Side-chain swaps in a minibinder against a YbjN domain-containing protein

Target, a YbjN domain-containing protein from unclassified Bacteroidota: MNFATLTDELKSRFQENAREVSDSHWVFEVMTGNQRSQVVHLLHKEQRRDGRDTSRIVADSPIGPLPRRYDLEQLLRRNATLDVGAICIEDFRNEEGDQVTYLTLRASHLLSTLDFEEIWEMVEKVAQTADVLERDVYASDLH

Starting minibinder, 64 residues in three helices: MSPEIRRLYREIAELGYQLRGNQTARHLTMIINLLIATIDSDDEIIAWLEFYISVLKGMRARAQ

Predicted complex (target, then binder):
Amino acid sequence: MNFATLTDELKSRFQENAREVSDSHWVFEVMTGNQRSQVVHLLHKEQRRDGRDTSRIVADSPIGPLPRRYDLEQLLRRNATLDVGAICIEDFRNEEGDQVTYLTLRASHLLSTLDFEEIWEMVEKVAQTADVLERDVYASDLH
Amino acid sequence: MSPEIRRLYREIAELGYQLRGNQTARHLTMIINLLIATIDSDDEIIAWLEFYISVLKGMRARAQ
């Protein structure tokens, strides 16, 4: 499908827990069970190659700040077990100029090959996986 | 920074304090502050902040 059609479908299906923040960006709150939820960003990445529309759809759920000295090899091994998406790290700078490394759960696909049900399944799986990882990575914060 | 955006930041900070025992709420308040710094459009920033405020309010209601 294309992003304009996806946007029309999203507008017709959602009244709450979703927001179009720009013409290329939706955000959702996805309920993940046990009174928990995760935010998923759905991004249209416009791209053309050889005159063809090769635009991608990206689902990105922020998880949390990377703990100091966290075992990155463990995260890479965890990636091999995922059905959808991958654990990514992304660097930001805060107001003081300090680098903050943040964990996200990200999936990316050609938009032209997907229908709405496949896109929404991707969003839900990204949210569910991000929720499990948030609980696992930060388990010491709860106890 | 516009007065509207400043007001929305204050509301997120207050919700973050009220929800400081909630792991996801702490992470969401941290990431929204980091992400907003990369956005040039005030209208887009307002949309993001309003959405995250709605999410945090939902978390607060479920905690009751």
């Amino acid at each position: 499908m294309n992003f304009a059609t996806l946007t029309d479908e999203l507008k017709s299906r959602f009244q709450e827990n979703a927001r179009e923040v720009s013409d290329s960006h939706w955000v959702f709150e996805v309920m993940t069970g046990n009174q928990r939820s995760q935010v998923v960003h759905l991004l249209h990445k416009e791209q053309r190659r050889d005159g063809r529309d090769t635009s991608r759809i990206v689902a990105d759920s922020p998880i949390g700040p990377l703990p100091r000295r966290y075992d990155l090899e463990q995260l890479l091994r965890r990636n091999a077990t995922l059905d959808v998406g991958a654990i990514c790290i992304e660097d930001f700078r805060n107001e003081e100029g300090d680098q903050v490394t943040y964990l996200t759960l990200r999936a990316s696909h050609l938009l032209s090959t997907l229908d709405f049900e496949e896109i929404w399944e991707m969003v839900e799986k990204v949210a569910q996986t991000a929720d499990v990882l948030e609980r696992d990575v930060y388990a010491s914060d709860l106890h | 920074m516009s007065p509207e955006i400043r007001r929305l930041y204050r509301e997120i900070a207050e919700l973050g304090y009220q929800l400081r025992g909630n792991q996801t709420a702490r992470h969401l308040t941290m990431i929204i502050n980091l992400l907003i710094a990369t956005i040039d459009s005030d209208d887009e920033i307002i949309a993001w902040l309003e959405f995250y405020i709605s999410v945090l309010k939902g978390m607060r209601a479920r905690a009751q």

Binder helix 3 lies across target strands bearing Arg19, Val21, Glu29, Val39 and His41. Helix 2 meets target Pro62, Pro65, Phe92 and Tyr102, and a helix bearing Glu134 and Tyr138. All structures and effects on binding are computed, so they are plausible estimates rather than measurements. Each candidate is made from and compared with the best design so far, and its swaps carry forward only where stated.

Leucine in place of Trp48, in helix 3, is predicted to be strongly deleterious. Tryptophan rests against target Val21, His25 and His41, whereas the leucine candidate cannot be placed reliably on the target. The starting interface may depend on the broad indole ring.

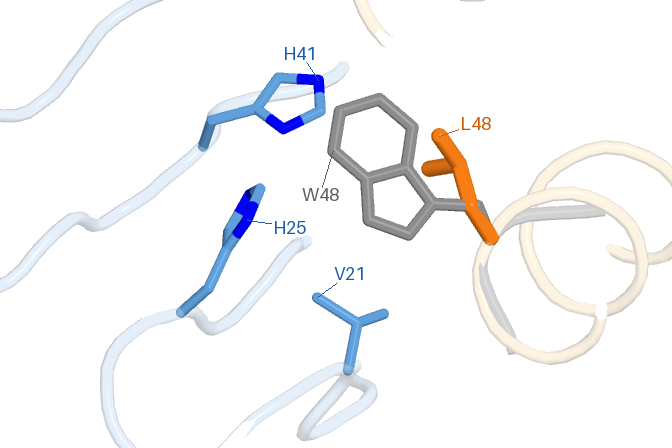
Leucine (new, orange) in place of Trp48 (old, gray), overlaid on the starting pose with target Val21, His25 and His41 (blue). Each close-up shows one of several predicted models, with close polar atoms joined by dashes; the discussion ignores those that don't recur across predictions.

Serine in place of Arg20, with valine in place of Ile32, is predicted to be highly deleterious. Neither the loop arginine nor the helix 2 isoleucine touches the target steadily, yet the candidate has no well-defined binding mode. The contacts do not explain this.

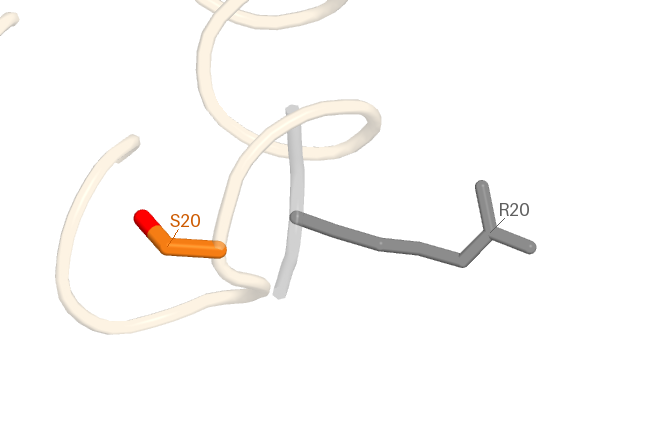
Serine in place of Arg20, with no target residue near enough to draw.

Lysine in place of Tyr9 and tyrosine in place of Ile31 are together predicted to be strongly beneficial. In helix 1, Lys9 forms a salt bridge with target Glu95, where tyrosine had no steady partner. In helix 2, Tyr31 meets target Pro62, Phe92 and Tyr102 as isoleucine did, and binder Thr38 takes over from Leu35 against Phe92. Both the charge pair and an aromatic ring among other rings could help, but their shares cannot be separated. This becomes the best design so far.

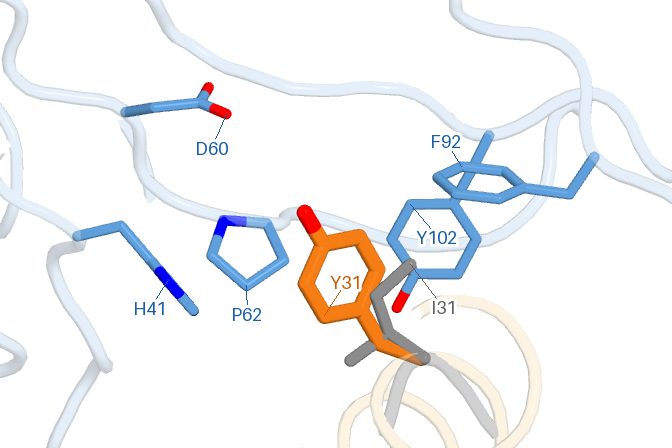
Tyrosine in place of Ile31, among target His41, Asp60, Pro62, Phe92 and Tyr102.

Phenylalanine in place of Met59 is predicted to be neutral. This helix 3 methionine only grazes target Ser37, and the ring merely brushes Glu29, Gln35 and Ser37. That polar edge seems to offer little to a larger hydrophobic group.

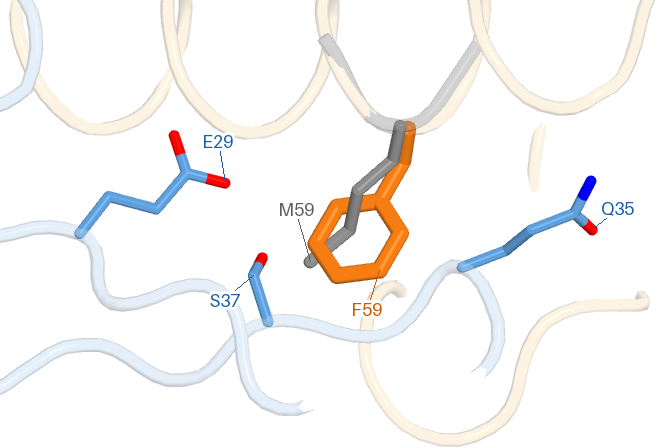
Phenylalanine in place of Met59, near target Glu29, Gln35 and Ser37.

A candidate with valine in place of Leu35 and arginine in place of Phe51 is predicted to be severely deleterious. Leu35 of helix 2 hardly reaches the target, but Phe51 of helix 3 covers target Asn17 to Arg19, Val27 to Glu29, and Val39. No reliable placement remains, plausibly because a flexible, charged chain cannot stand in for that ring, although Val35 may contribute.

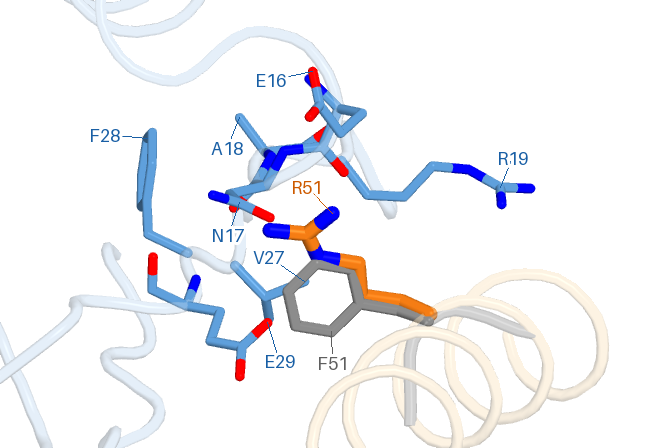
Arginine in place of Phe51, overlaid on the earlier pose near target Arg19, Val27 and Glu29.

With tryptophan in place of Glu50 and valine in place of Arg62, both in helix 3, the predicted effect is deleterious. Trp50 gives up a salt bridge to target Arg19 and finds no new partner. Arg62 pairs with target Glu29, lies against Met31 and hydrogen-bonds to Ser37 and the Gln35 backbone, while valine only touches Gln35. Either set of lost polar contacts could be responsible.

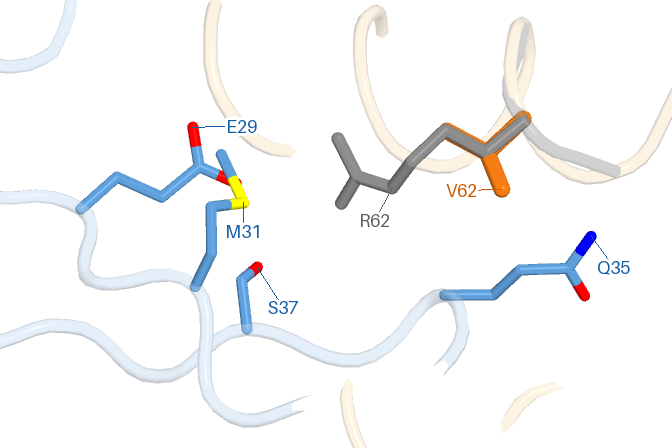
Valine in place of Arg62, beside target Glu29, Met31, Gln35 and Ser37.

Aspartate in place of Gln23, with isoleucine in place of Tyr31, is predicted to be deleterious. In helix 2, Gln23 lies against target Glu134 and Tyr138 and bonds to the latter's backbone. The shorter aspartate scarcely reaches them and may be repelled by the glutamate. Ile31 keeps the tyrosine's main partners, while binder Leu35 replaces Thr38 against target Phe92. Neither swap can be blamed alone.

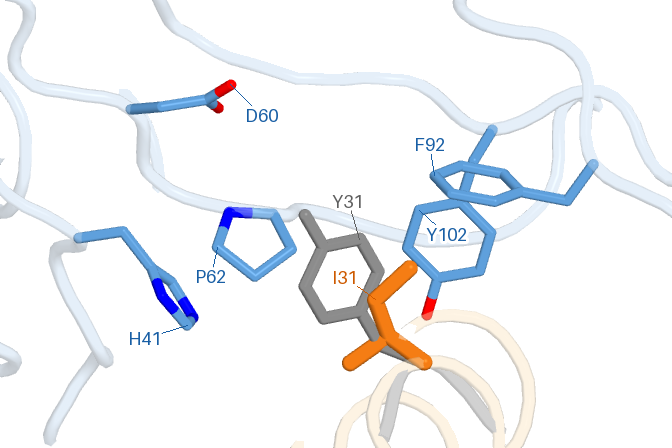
Isoleucine in place of Tyr31, among target His41, Pro62, Phe92 and Tyr102.

For valine in place of Thr24 and tyrosine in place of Glu50, the prediction is deleterious. The threonine hydroxyl in helix 2 hydrogen-bonds to target Glu134, which the similarly sized valine cannot do. Tyr50 loses the salt bridge to target Arg19. Both swaps remove a partner for a charged target residue, which probably accounts for the cost.

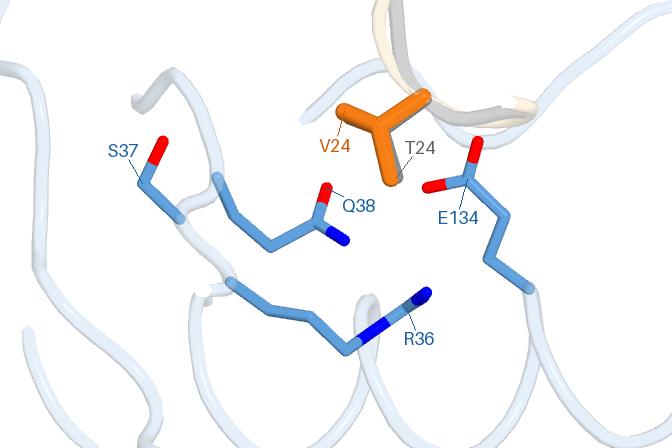
Valine in place of Thr24, near target Arg36, Ser37, Gln38 and Glu134.

Arginine in place of Val55 is predicted to be strongly deleterious. This helix 3 valine sits against target Glu29 and Val39. Arginine gains a salt bridge to Glu29 and a hydrogen bond to Asn17, but both it and binder Leu28 lose contact with Val39. Compact nonpolar packing appears to matter more here than added polar bonds.

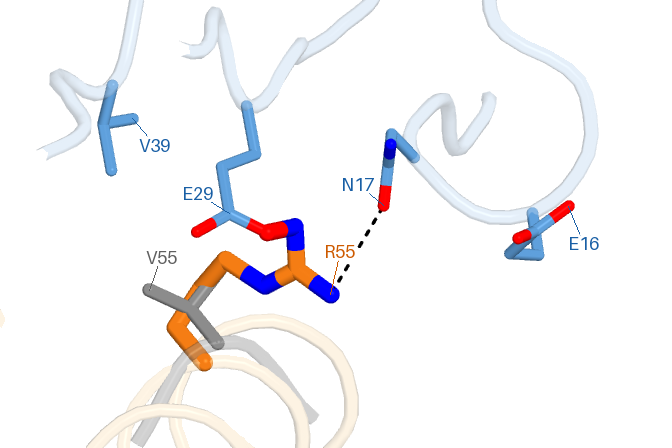
Arginine in place of Val55, with target Glu16, Asn17, Glu29 and Val39.

Two helix 2 swaps, tyrosine in place of Leu28 and glutamine in place of Leu34, are predicted to be deleterious. Tyr28 stays on target Val39 and adds a bond to its backbone. Leu34 nestles among target Phe92, Asn94, Val100 and Tyr102, whereas glutamine only skims Asn94 and Val100, and the salt bridge from binder Lys9 also disappears. A polar amide may suit this largely hydrophobic patch poorly, though its effect is not isolated.

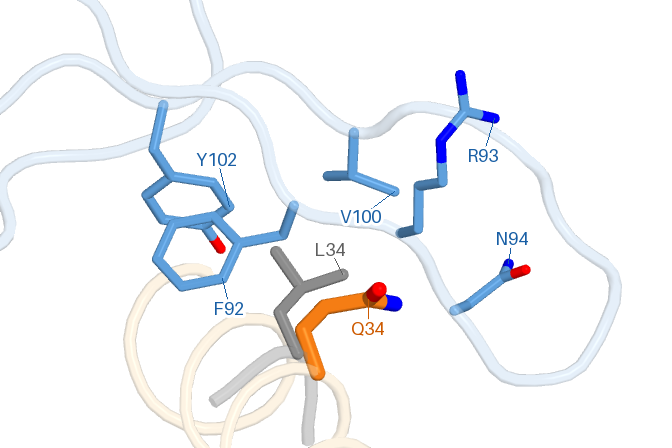
Glutamine in place of Leu34, beside target Phe92, Asn94, Val100 and Tyr102.

Isoleucine in place of Val55 plus lysine in place of Arg62 is predicted to be highly deleterious. Ile55 keeps target Val39 but leaves Glu29. Lys62 retains the Glu29 salt bridge without the hydrogen bonds to Gln35 and Ser37, and helix 2 contacts shift too. The result suggests that this end of helix 3 needs particular shapes as well as suitable charge and hydrophobicity.

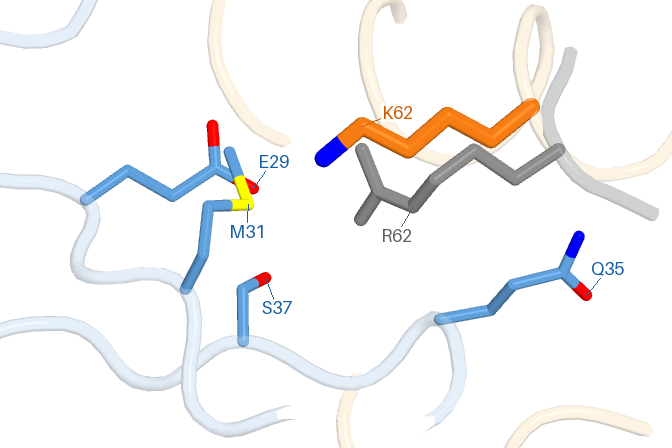
Lysine in place of Arg62, with target Glu29, Met31, Gln35 and Ser37.

Leucine in place of Tyr52, in helix 3, is predicted to be deleterious. Tyrosine lies against target Val39 and His41 and hydrogen-bonds to the histidine. Leucine makes no lasting contact, presumably lacking both the reach and the hydroxyl, and binder Leu34, Thr38 and Phe51 also lose some packing.

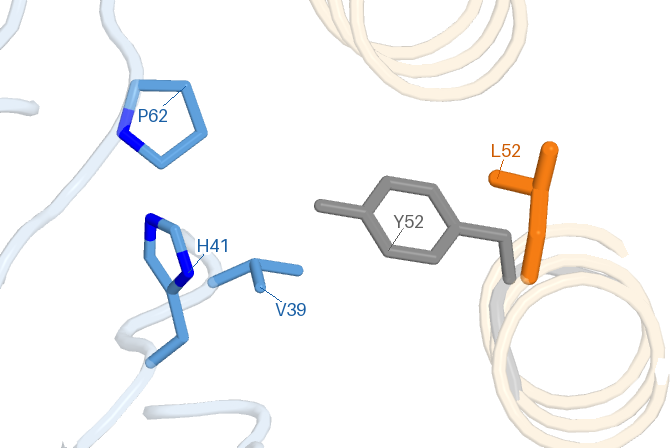
Leucine in place of Tyr52, near target Val39, His41 and Pro62.

Valine in place of both Leu35 and Phe51 is predicted to be severely deleterious. The candidate has no dependable position on the target. Valine is hydrophobic but probably too small to cover the strands as Phe51 does. As Val35 also accompanies the earlier arginine swap, a role for the lightly contacting Leu35 remains possible.

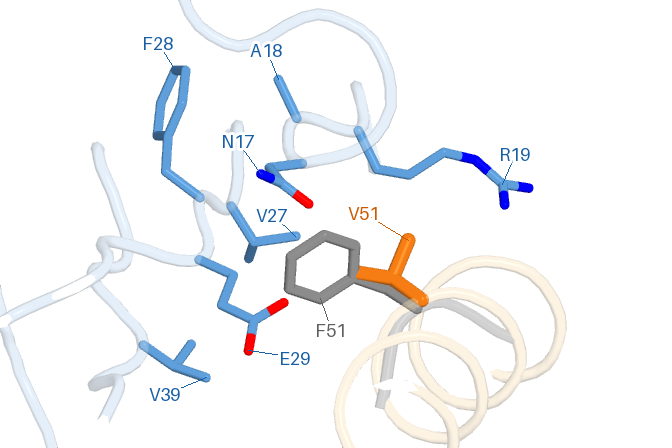
Valine in place of Phe51, overlaid on the earlier pose near target Arg19, Val27, Glu29 and Val39.

On its own, tyrosine in place of Phe51 is predicted to be deleterious. Tyrosine hydrogen-bonds to the backbone of target Asn17 and Glu29, but the broad packing of phenylalanine shrinks to Arg19 and Val27. Binder Glu44 and Ala47 also leave target Val21. Accommodating the hydroxyl may unseat helix 3.

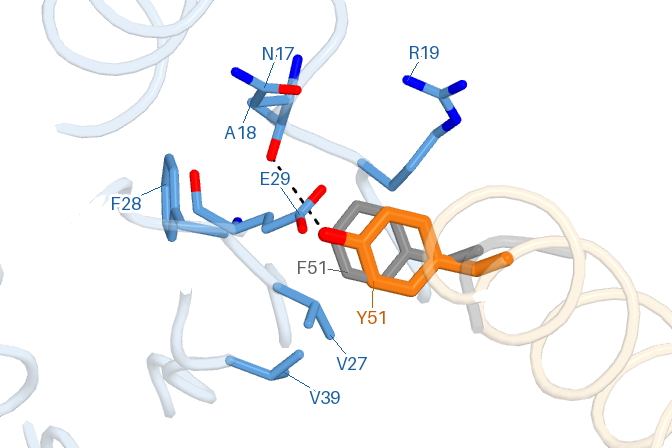
Tyrosine in place of Phe51, among target Asn17, Arg19, Val27 and Glu29.

Combining leucine in place of His27 with tryptophan in place of Glu44 is predicted to be strongly deleterious. His27, in helix 2, hydrogen-bonds to target Glu134 and the Ile63 backbone and fits against Gly64, Pro65 and Tyr138. Leucine loses both bonds, along with Gly64 and Pro65. In helix 3, Trp44 keeps target Val21 and adds Ser22, so the loss at position 27 seems the likelier cause.

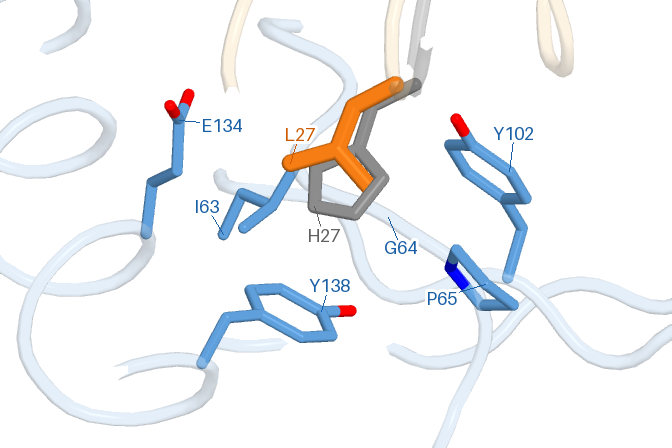
Leucine in place of His27, with target Ile63, Pro65, Glu134 and Tyr138.

Methionine in place of His27 and isoleucine in place of Tyr31 are jointly predicted to be highly deleterious. Methionine still touches target Glu134 and Tyr138 but makes none of the former hydrogen bonds, including that from the binder backbone to Tyr102. Ile31 shifts from target Phe92 toward Ile63 and Gly64. A nonpolar residue again seems ill suited to position 27, though both swaps may contribute.

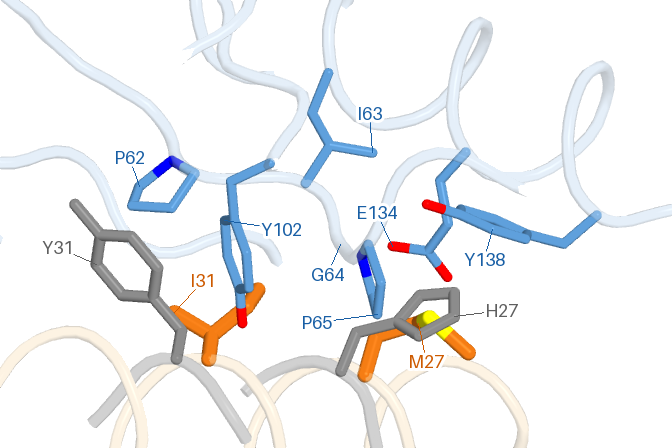
Methionine in place of His27 and isoleucine in place of Tyr31, near target Pro62, Ile63, Tyr102 and Glu134.

Leucine in place of Trp48, now in the design carrying Lys9 and Tyr31, is predicted to be beneficial. Both side chains contact target Val21 and His25. Binder Glu44 gains target Ser22, and binder Gln23 loses its bond to the Tyr138 backbone, changes that do not clearly explain the gain. The same swap is strongly deleterious in the starting model, so better anchoring elsewhere may make the large ring dispensable. This becomes the best design so far.

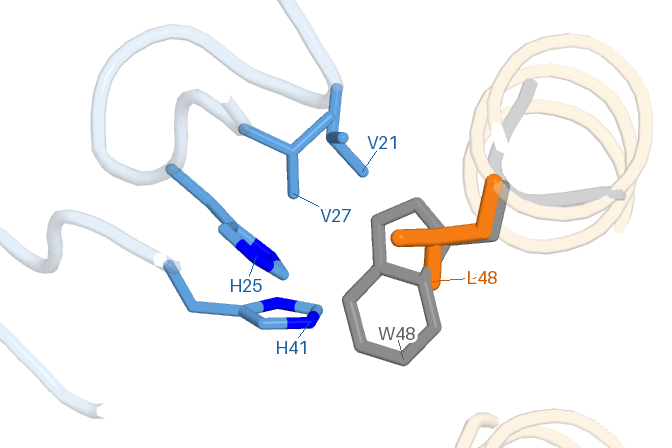
Leucine in place of Trp48, beside target Val21, His25, Val27 and His41.

Lysine in place of Thr24, with glutamine in place of His27, is predicted to be neutral. Gln27 stays against target Gly64 and Pro65 but loses the bonds to Ile63 and Glu134. Where threonine bonds to Glu134, Lys24 forms salt bridges with target Asp131 and Glu134 and bonds to Gln38 and the Ser37 backbone, although it nears the like-charged Arg36. Gains and losses may cancel.

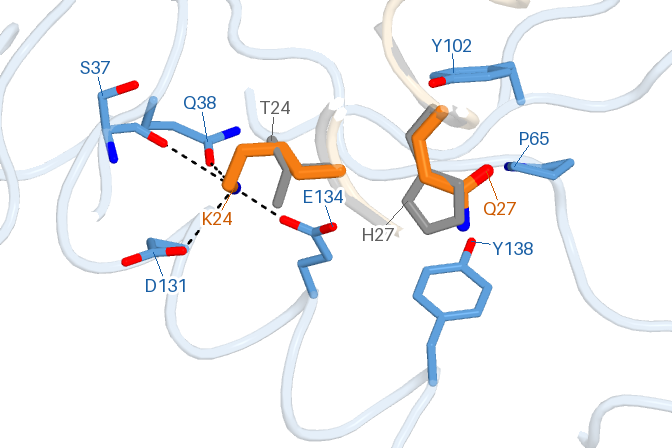
Lysine in place of Thr24 and glutamine in place of His27, with target Ser37, Pro65, Asp131 and Glu134.

A candidate with alanine in place of Gly16 and lysine in place of Met30 is predicted to be essentially neutral. Position 16, in helix 1, has no steady target contact in either form. In helix 2, Lys30 lies against target Pro65 and Tyr102 as methionine does, presumably through its aliphatic stem.

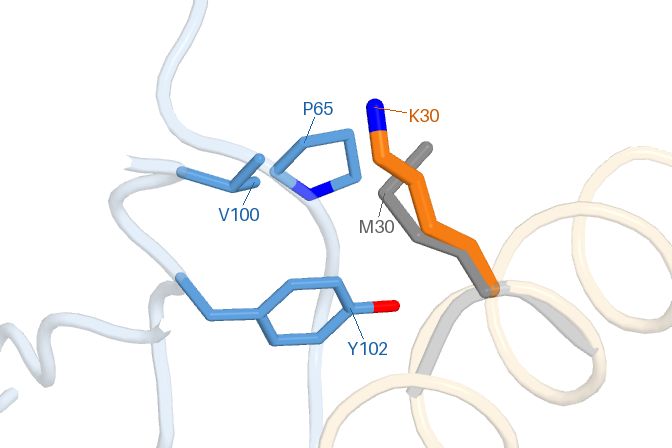
Lysine in place of Met30, near target Pro65, Val100 and Tyr102.

The best design overall carries Lys9, Tyr31 and Leu48, and is predicted to be far better than the start, with a confidently modelled interface: MSPEIRRLKREIAELGYQLRGNQTARHLTMYINLLIATIDSDDEIIALLEFYISVLKGMRARAQ

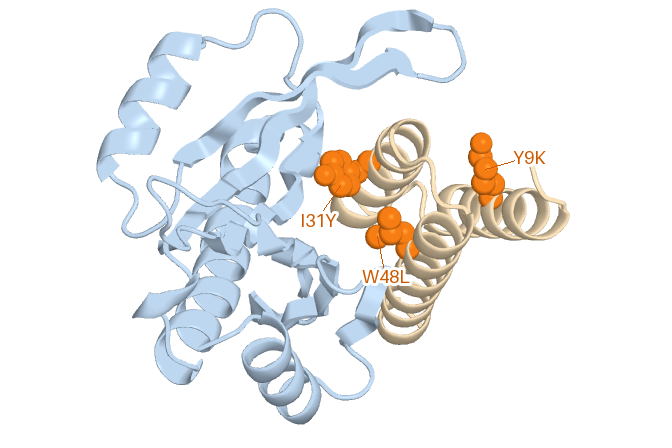
The final complex, with the target pale blue, the binder pale orange and side chains that differ from the start as orange spheres.

On binder helix 3, the predictions favor closely fitted packing against the target strands: phenylalanine at 51, tyrosine at 52 for target His41, and compact valine at 55. Flanking these, binder Glu50 and Arg62 complement target Arg19 and Glu29. Leucine is preferred at 48 only with Lys9 and Tyr31 present, a pair that reaches target Glu95 and the patch around Phe92 and Tyr102. On helix 2, paired swaps point to hydrophobic leucine at 34 and to polar side chains at 24 and 27 that between them engage target Glu134, while binder positions 16, 30 and 59 tolerate the swaps tried. The predictions disfavor designs with nonpolar residues at 24 or 27, without the flanking charges, or with new polar bonds gained at the expense of packing at 51 and 55.